The target is the IclR helix-turn-helix domain-containing protein from Bradyrhizobium, perhaps only one domain of it.

Target sequence: MPQQPPKLYYIARLWIELSQQLERTMIPSTRARPSARSGLVQVGTAVFIGTVEDRPMTATNVADYIGIPRSTVIRHLRTLRRDGRVQEIGGALYRTSSRQLERMLRQDHRTAVKLVRSTSERLSRS

Starting binder, a nanobody, numbered straight along the chain shown: QVQLQESGGGLVQAGGSLRLSCAASGRTFMIQIMAWFRQTPGKEREFVAAINLYVGTTLYADSVKGRLTISRGNAKNTVSLQMNVLKPDDTAVYYCAARLLGRDSKYDYWGQGTQVTVSS

Every structure and every outcome here is computed: the effect of each change is inferred from how a structure prediction model judges the interface, and nothing has been measured.

Take the starting design as the current lead. Is the p.Leu101Ser variant a stronger binder than this lead?

Prediction: No, much weaker. Position 101 lies in CDR3, the third variable loop of the binder. There Leu101 rests against the target's Thr51 and Leu101, two residues that offer it a largely greasy surface. With Ser101 the model no longer places the binder reliably, so there are no new contacts to read. A likely reason is that serine is too small and too polar to replace leucine's greasy bulk. The lead keeps Leu101.

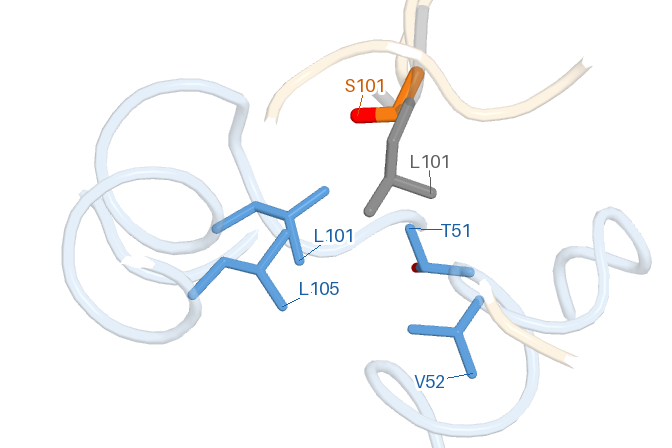
Close-up of p.Leu101Ser with the target's Thr51, Val52, Leu101 and Leu105; the old side chain is gray, the new one orange and the target blue. Throughout, dashed lines are the polar contacts of just the one model drawn; a bond that most other predictions lack is treated as absent in the text.

Two positions along the same loop sits an arginine. Is p.Arg103Asn a neutral change as far as binding goes?

Prediction: No, it's detrimental. Yet Arg103 has only a marginal contact with the target's Arg95, and Asn103 has equally slight ones with Arg95 and Ser98. These contacts do not explain the loss. Asparagine is shorter and uncharged, which may matter in a way the contacts miss, but that is a guess. Arg103 stays.

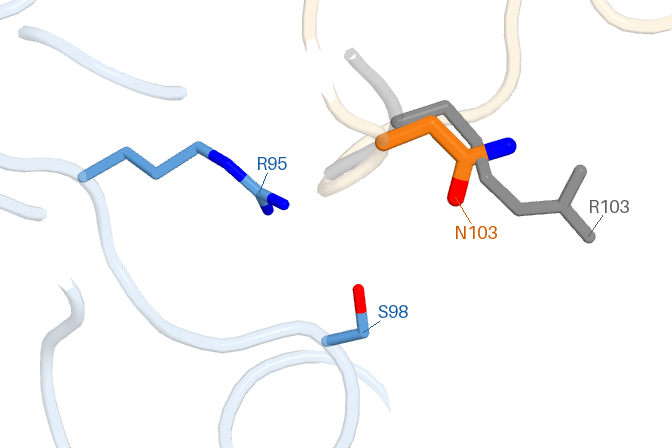
Close-up of p.Arg103Asn with the target's Arg95 and Ser98.

Return to binder position 101, this time with a greasy replacement. Rank p.Leu101Ile against the current lead: which binds the target more strongly?

Prediction: The variant appears stronger. Leu101 touches the target's Thr51 and Leu101; Ile101 touches both and adds Val52 and Leu105. Isoleucine has the same number of atoms as leucine but branches closer to the backbone, so the inference is that shape, rather than added bulk, suits this greasy patch. The change is carried forward, and the current lead now has Ile101.

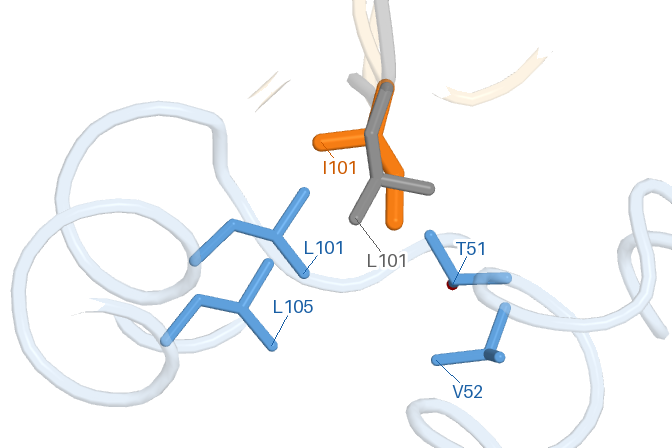
Close-up of p.Leu101Ile with the target's Thr51, Val52, Leu101 and Leu105.

Now move to CDR1, the first variable loop. Should p.Ile33Trp go into the affinity-maturation round?

Prediction: Yes; it seems to boost binding. Ile33 only grazes the target's Asp54. Trp33 lies against that residue and also hydrogen-bonds to it, and nearby the binder's Met30 gains a contact with the target's Leu101. The probable advantage is that tryptophan combines a broad surface with a polar N–H group, whereas isoleucine has nothing to offer an acid. The change is kept, so the lead carries Trp33 and Ile101.

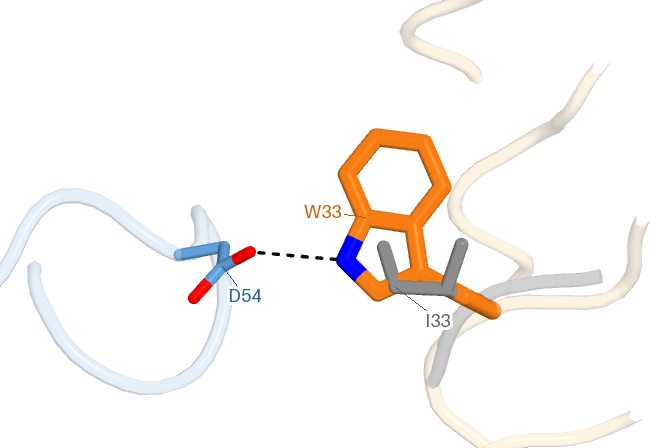
Close-up of p.Ile33Trp with the target's Asp54.

Stay in CDR1 and look at an aromatic residue. Does p.Phe29Ser bring about stronger binding than that of the current lead?

Prediction: No, binding weakens. Phe29 covers the target's Leu105 and Arg106, while Ser29 has no lasting contact with the target. In CDR3, the hydrogen bond from the backbone of Gly102 to the target's Ser98 is lost as well. Serine probably lacks the surface needed to replace an aromatic ring here. The lead keeps Phe29.

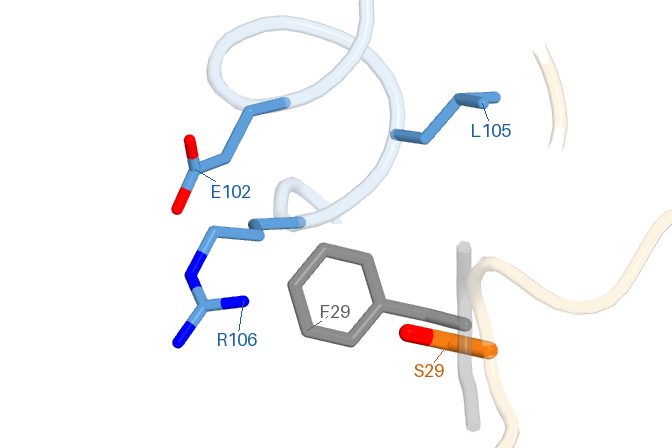
Close-up of p.Phe29Ser with the target's Glu102, Leu105 and Arg106.

What happens when a residue with no side chain is given an acidic one? Is the p.Gly102Asp variant a stronger binder than the current lead?

Prediction: Yes, stronger. Gly102, in CDR3, works through its backbone, which hydrogen-bonds to the target's Arg95 and Ser98. Asp102 instead hydrogen-bonds to Ser98 and nestles against it. Elsewhere the binder's Tyr54 gains the target's Leu105, while Arg103 loses a backbone hydrogen bond to Arg95. On balance, a short polar side chain beside Ser98 seems to be worth more than what is given up. The lead now carries Trp33, Ile101 and Asp102.

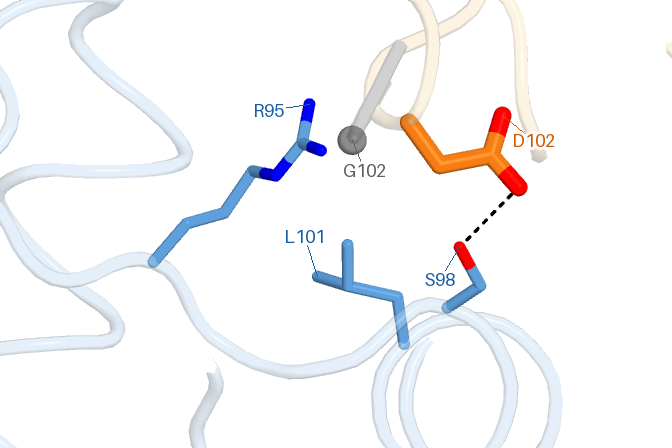
Close-up of p.Gly102Asp with the target's Arg95, Ser98 and Leu101.

Glutamate has the same charge as aspartate and is one carbon longer. Is p.Asp102Glu a neutral change as far as binding goes?

Prediction: No, it's detrimental. Asp102 has both a hydrogen bond and close contact with the target's Ser98; Glu102 manages only faint contacts with Arg95 and Ser98. The binder's Asp104 also loses its salt bridge with Arg95. Since the charge is unchanged, the extra length is the likelier culprit. Asp102 stays.

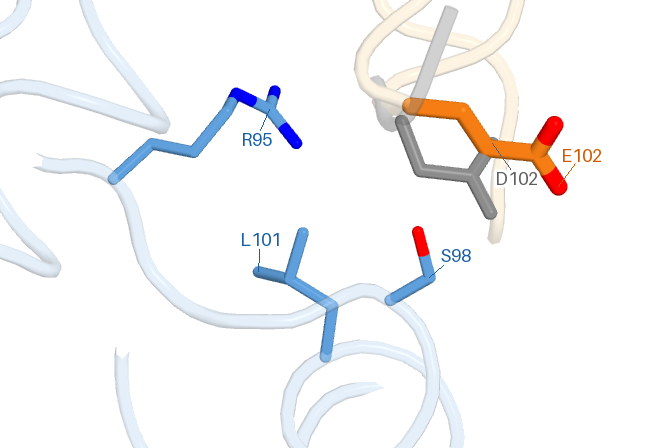
Close-up of p.Asp102Glu with the target's Arg95, Ser98 and Leu101.

Consider position 101 again, now with a charge. Rank p.Ile101Asp against the current lead: which binds the target more strongly?

Prediction: The current lead binds more strongly, by a wide margin. Ile101 sits among the target's Thr51, Val52, Leu101 and Leu105. For the aspartate variant the model settles on no trustworthy placement, so its contacts cannot be compared. The simplest inference is that a negative charge is costly among such greasy neighbors. Ile101 stays.

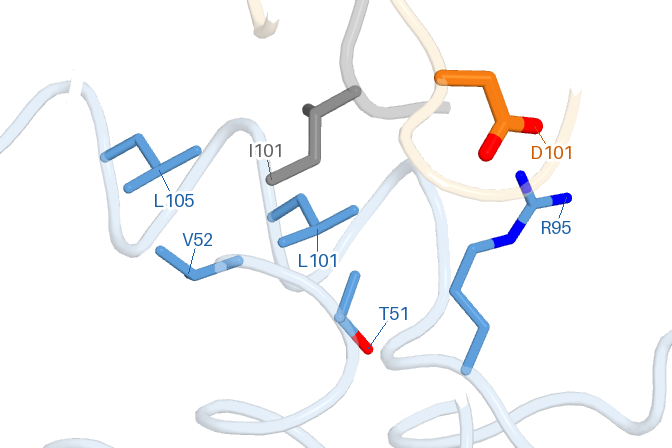
Close-up of p.Ile101Asp, laid onto the earlier design's pose, with the target's Thr51, Val52, Arg95, Leu101 and Leu105.

CDR2, the second variable loop, has not been touched yet. Should p.Asn52Gly go into the affinity-maturation round?

Prediction: No; it seems to undermine binding severely. The side chain of the binder's Asn52 hydrogen-bonds to the backbone of the target's Val52. Gly52 has no side chain to do this and keeps no stable contact of its own, and Trp33 no longer lies against the target's Asp54. Losing that polar group is the likely root of the damage. Asn52 stays.

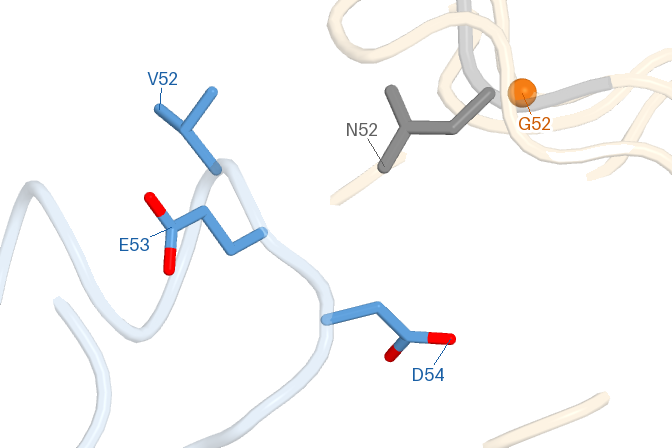
Close-up of p.Asn52Gly with the target's Val52, Glu53 and Asp54.

Back to position 29, with the aromatic ring preserved. Does p.Phe29Tyr bring about stronger binding than that of the current lead?

Prediction: No; binding matches the current lead. In this lead Phe29 touches the target's Glu102, Leu105 and Arg106. Tyr29 touches the same three and adds a hydrogen bond to Glu102. The extra bond brings no predicted gain, perhaps because the ring already does most of the work. As there is no improvement, the lead keeps Phe29.

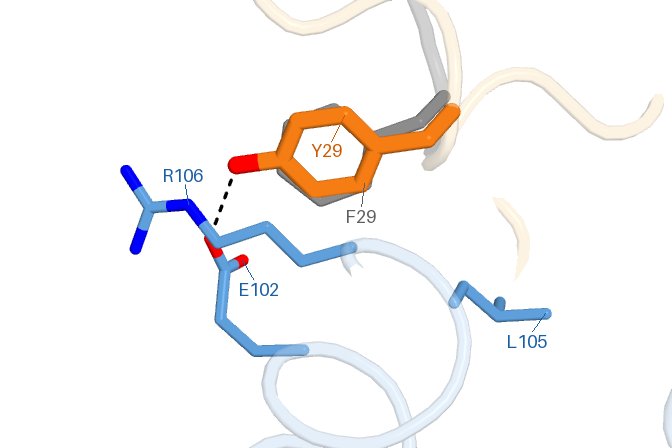
Close-up of p.Phe29Tyr with the target's Glu102, Leu105 and Arg106.

CDR2 has an aromatic residue too. Is the p.Tyr54Glu variant a stronger binder than the current lead?

Prediction: No, much weaker. Tyr54 lies over the target's Val52 and Leu105, both greasy. With Glu54 the modelled complex becomes too uncertain to supply contacts. A charged side chain without a ring is probably a poor partner for those two residues. Tyr54 stays.

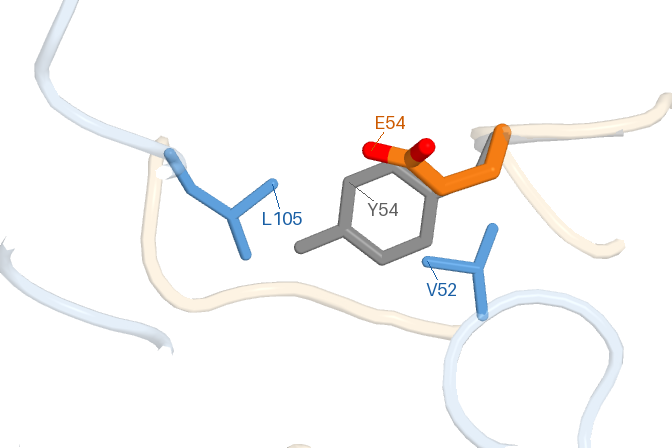
Close-up of p.Tyr54Glu, laid onto the earlier design's pose, with the target's Val52 and Leu105.

Methionine is greasy, like isoleucine, but long and unbranched. Is p.Ile101Met a neutral change as far as binding goes?

Prediction: No, it's strongly detrimental. This is a puzzle, because Met101 touches the same four target residues as Ile101: Thr51, Val52, Leu101 and Leu105. The backbone of the binder's Asp102 even gains a hydrogen bond to Arg95. The contacts therefore do not account for the drop; methionine's greater flexibility is one possible cause. Ile101 stays.

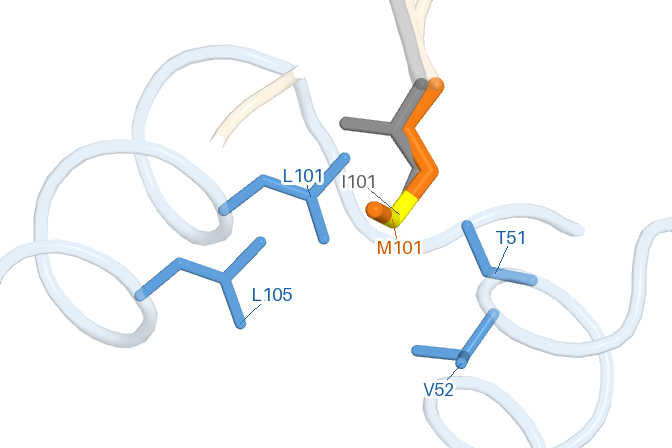
Close-up of p.Ile101Met with the target's Thr51, Val52, Leu101 and Leu105.

Can a greasy side chain without a ring serve at position 29? Rank p.Phe29Leu against the current lead: which binds the target more strongly?

Prediction: The current lead binds more strongly. Leu29 still reaches the target's Leu105 and Arg106 but gives up Glu102. Farther off, Ile101 loses its contact with Leu105, and Asp104 loses its salt bridge with Arg95. Leucine is smaller and has no aromatic face, which may be why it falls short where tyrosine does not. Phe29 stays.

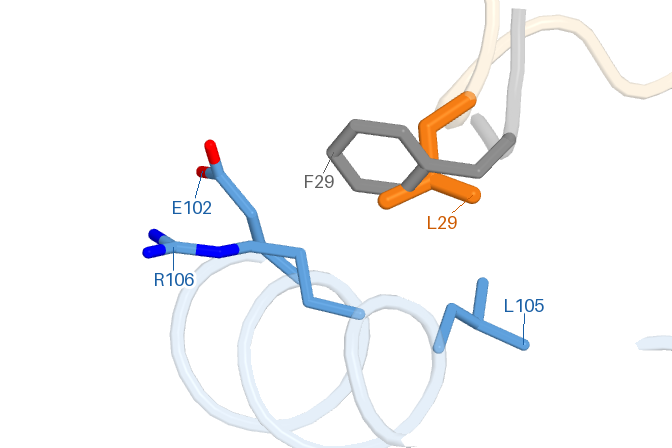
Close-up of p.Phe29Leu with the target's Glu102, Leu105 and Arg106.

What does the hydroxyl group of Tyr54 contribute? Should p.Tyr54Phe go into the affinity-maturation round?

Prediction: Optional; binding seems unaffected. Phe54 rests on the target's Val52 and Leu105 just as Tyr54 does. The hydroxyl has no hydrogen bond to the target in the model, so its removal plausibly costs nothing. With no gain to carry forward, the lead keeps Tyr54.

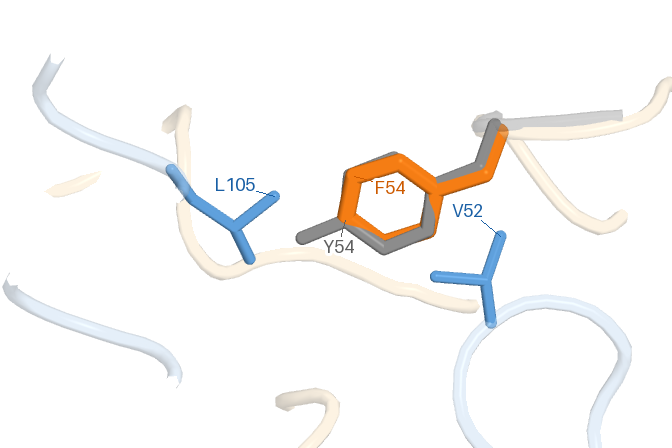
Close-up of p.Tyr54Phe with the target's Val52 and Leu105.

Next, a larger side chain that can still form hydrogen bonds. Does p.Gln32Tyr bring about stronger binding than that of the current lead?

Prediction: No, binding weakens sharply. In CDR1, the side chain of Gln32 hydrogen-bonds to the backbone of the target's Thr51 and Val52 and touches Asp54. Tyr32 has plenty of contacts of its own: hydrogen bonds to the backbone of Thr51 and Asp54 and to the Asp54 side chain, plus contact with Val52 and Asp54. But Met30 loses Leu101, and Asp102 loses its hydrogen bond to Ser98. Tyrosine's bulk may disturb these neighbors. Gln32 stays.

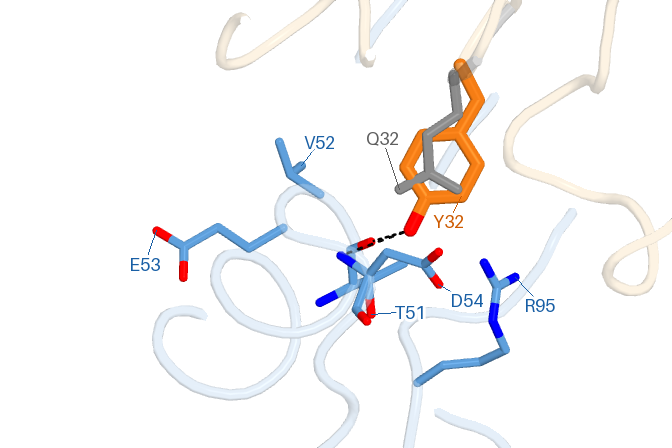
Close-up of p.Gln32Tyr with the target's Thr51, Val52, Glu53, Asp54 and Arg95.

In CDR3, a positive charge faces a negative one. Is the p.Arg99Gly variant a stronger binder than the current lead?

Prediction: No, much weaker. Arg99 forms a salt bridge with the target's Asp54. Gly99 has no side chain with which to form one, and the model finds no dependable arrangement for the variant. Loss of the charge pairing is the natural inference. Arg99 stays.

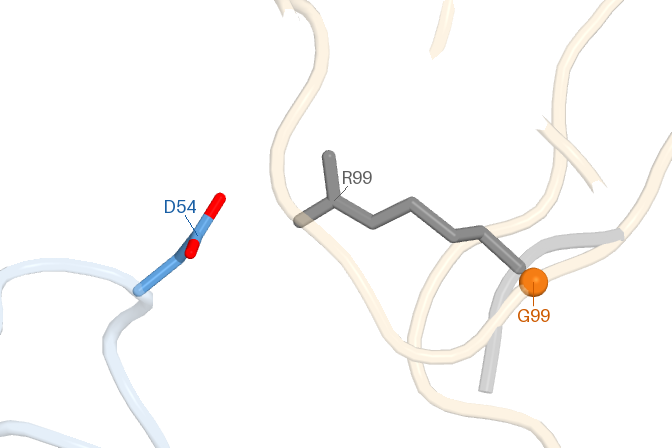
Close-up of p.Arg99Gly, laid onto the earlier design's pose, with the target's Asp54.

Finally, one carbon is added in CDR2. Is p.Val55Leu a neutral change as far as binding goes?

Prediction: No, it's strongly detrimental. Val55 touches the target's Glu53, and so does Leu55. The losses are next door: Trp33 no longer lies against Asp54, and the Asn52 side chain loses its hydrogen bond to the backbone of Val52. Leucine's extra size may push these neighbors out of place. Val55 stays.

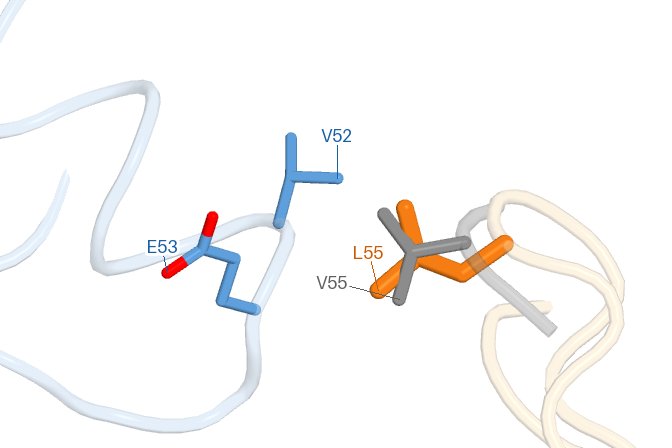
Close-up of p.Val55Leu with the target's Val52 and Glu53.

The last lead is therefore the best design overall. It differs from the start by p.Ile33Trp, p.Leu101Ile and p.Gly102Asp, and it is predicted to bind far more strongly than the starting design.

Final binder sequence: QVQLQESGGGLVQAGGSLRLSCAASGRTFMIQWMAWFRQTPGKEREFVAAINLYVGTTLYADSVKGRLTISRGNAKNTVSLQMNVLKPDDTAVYYCAARLIDRDSKYDYWGQGTQVTVSS

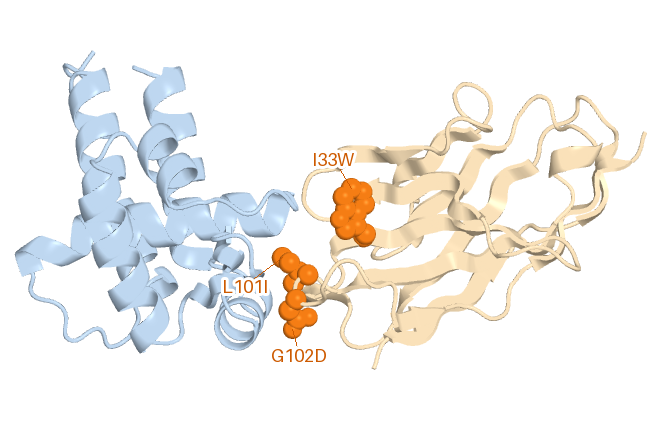
The whole final complex, with the target in pale blue, the binder in pale orange and the three changed side chains as orange spheres.

So what does this target want from a binder? The predictions favor a greasy center with polar partners around it. At position 101, among Thr51, Val52, Leu101 and Leu105, they favor isoleucine over leucine, and both over serine; aspartate and methionine also fall far below isoleucine, so greasiness alone is not enough. Position 54 wants an aromatic ring over Val52 and Leu105, with or without a hydroxyl, and not a glutamate. Position 29 likewise accepts phenylalanine or tyrosine beside Glu102, Leu105 and Arg106, while leucine and serine fall short.

Around Asp54, the predictions favor tryptophan at position 33 and arginine at 99. The target's exposed backbone at Thr51 and Val52 is best met by the side chains of Gln32 and Asn52. Beside Ser98, aspartate at 102 is preferred to both glycine and the longer glutamate. Arg103 is also better left alone than changed to asparagine, though the contacts do not say why. Arg27 and Asp104 form modelled salt bridges with Glu102 and Arg95, but neither position was varied, so their worth is untested.

What should be avoided? Above all, charge placed against the greasy patch, the loss of a side chain that pairs with Asp54 or the Val52 backbone, and extra bulk at positions 32 and 55, where neighboring contacts suffer. A new contact is no guarantee either: Tyr32 gains several and is still predicted to bind much more weakly.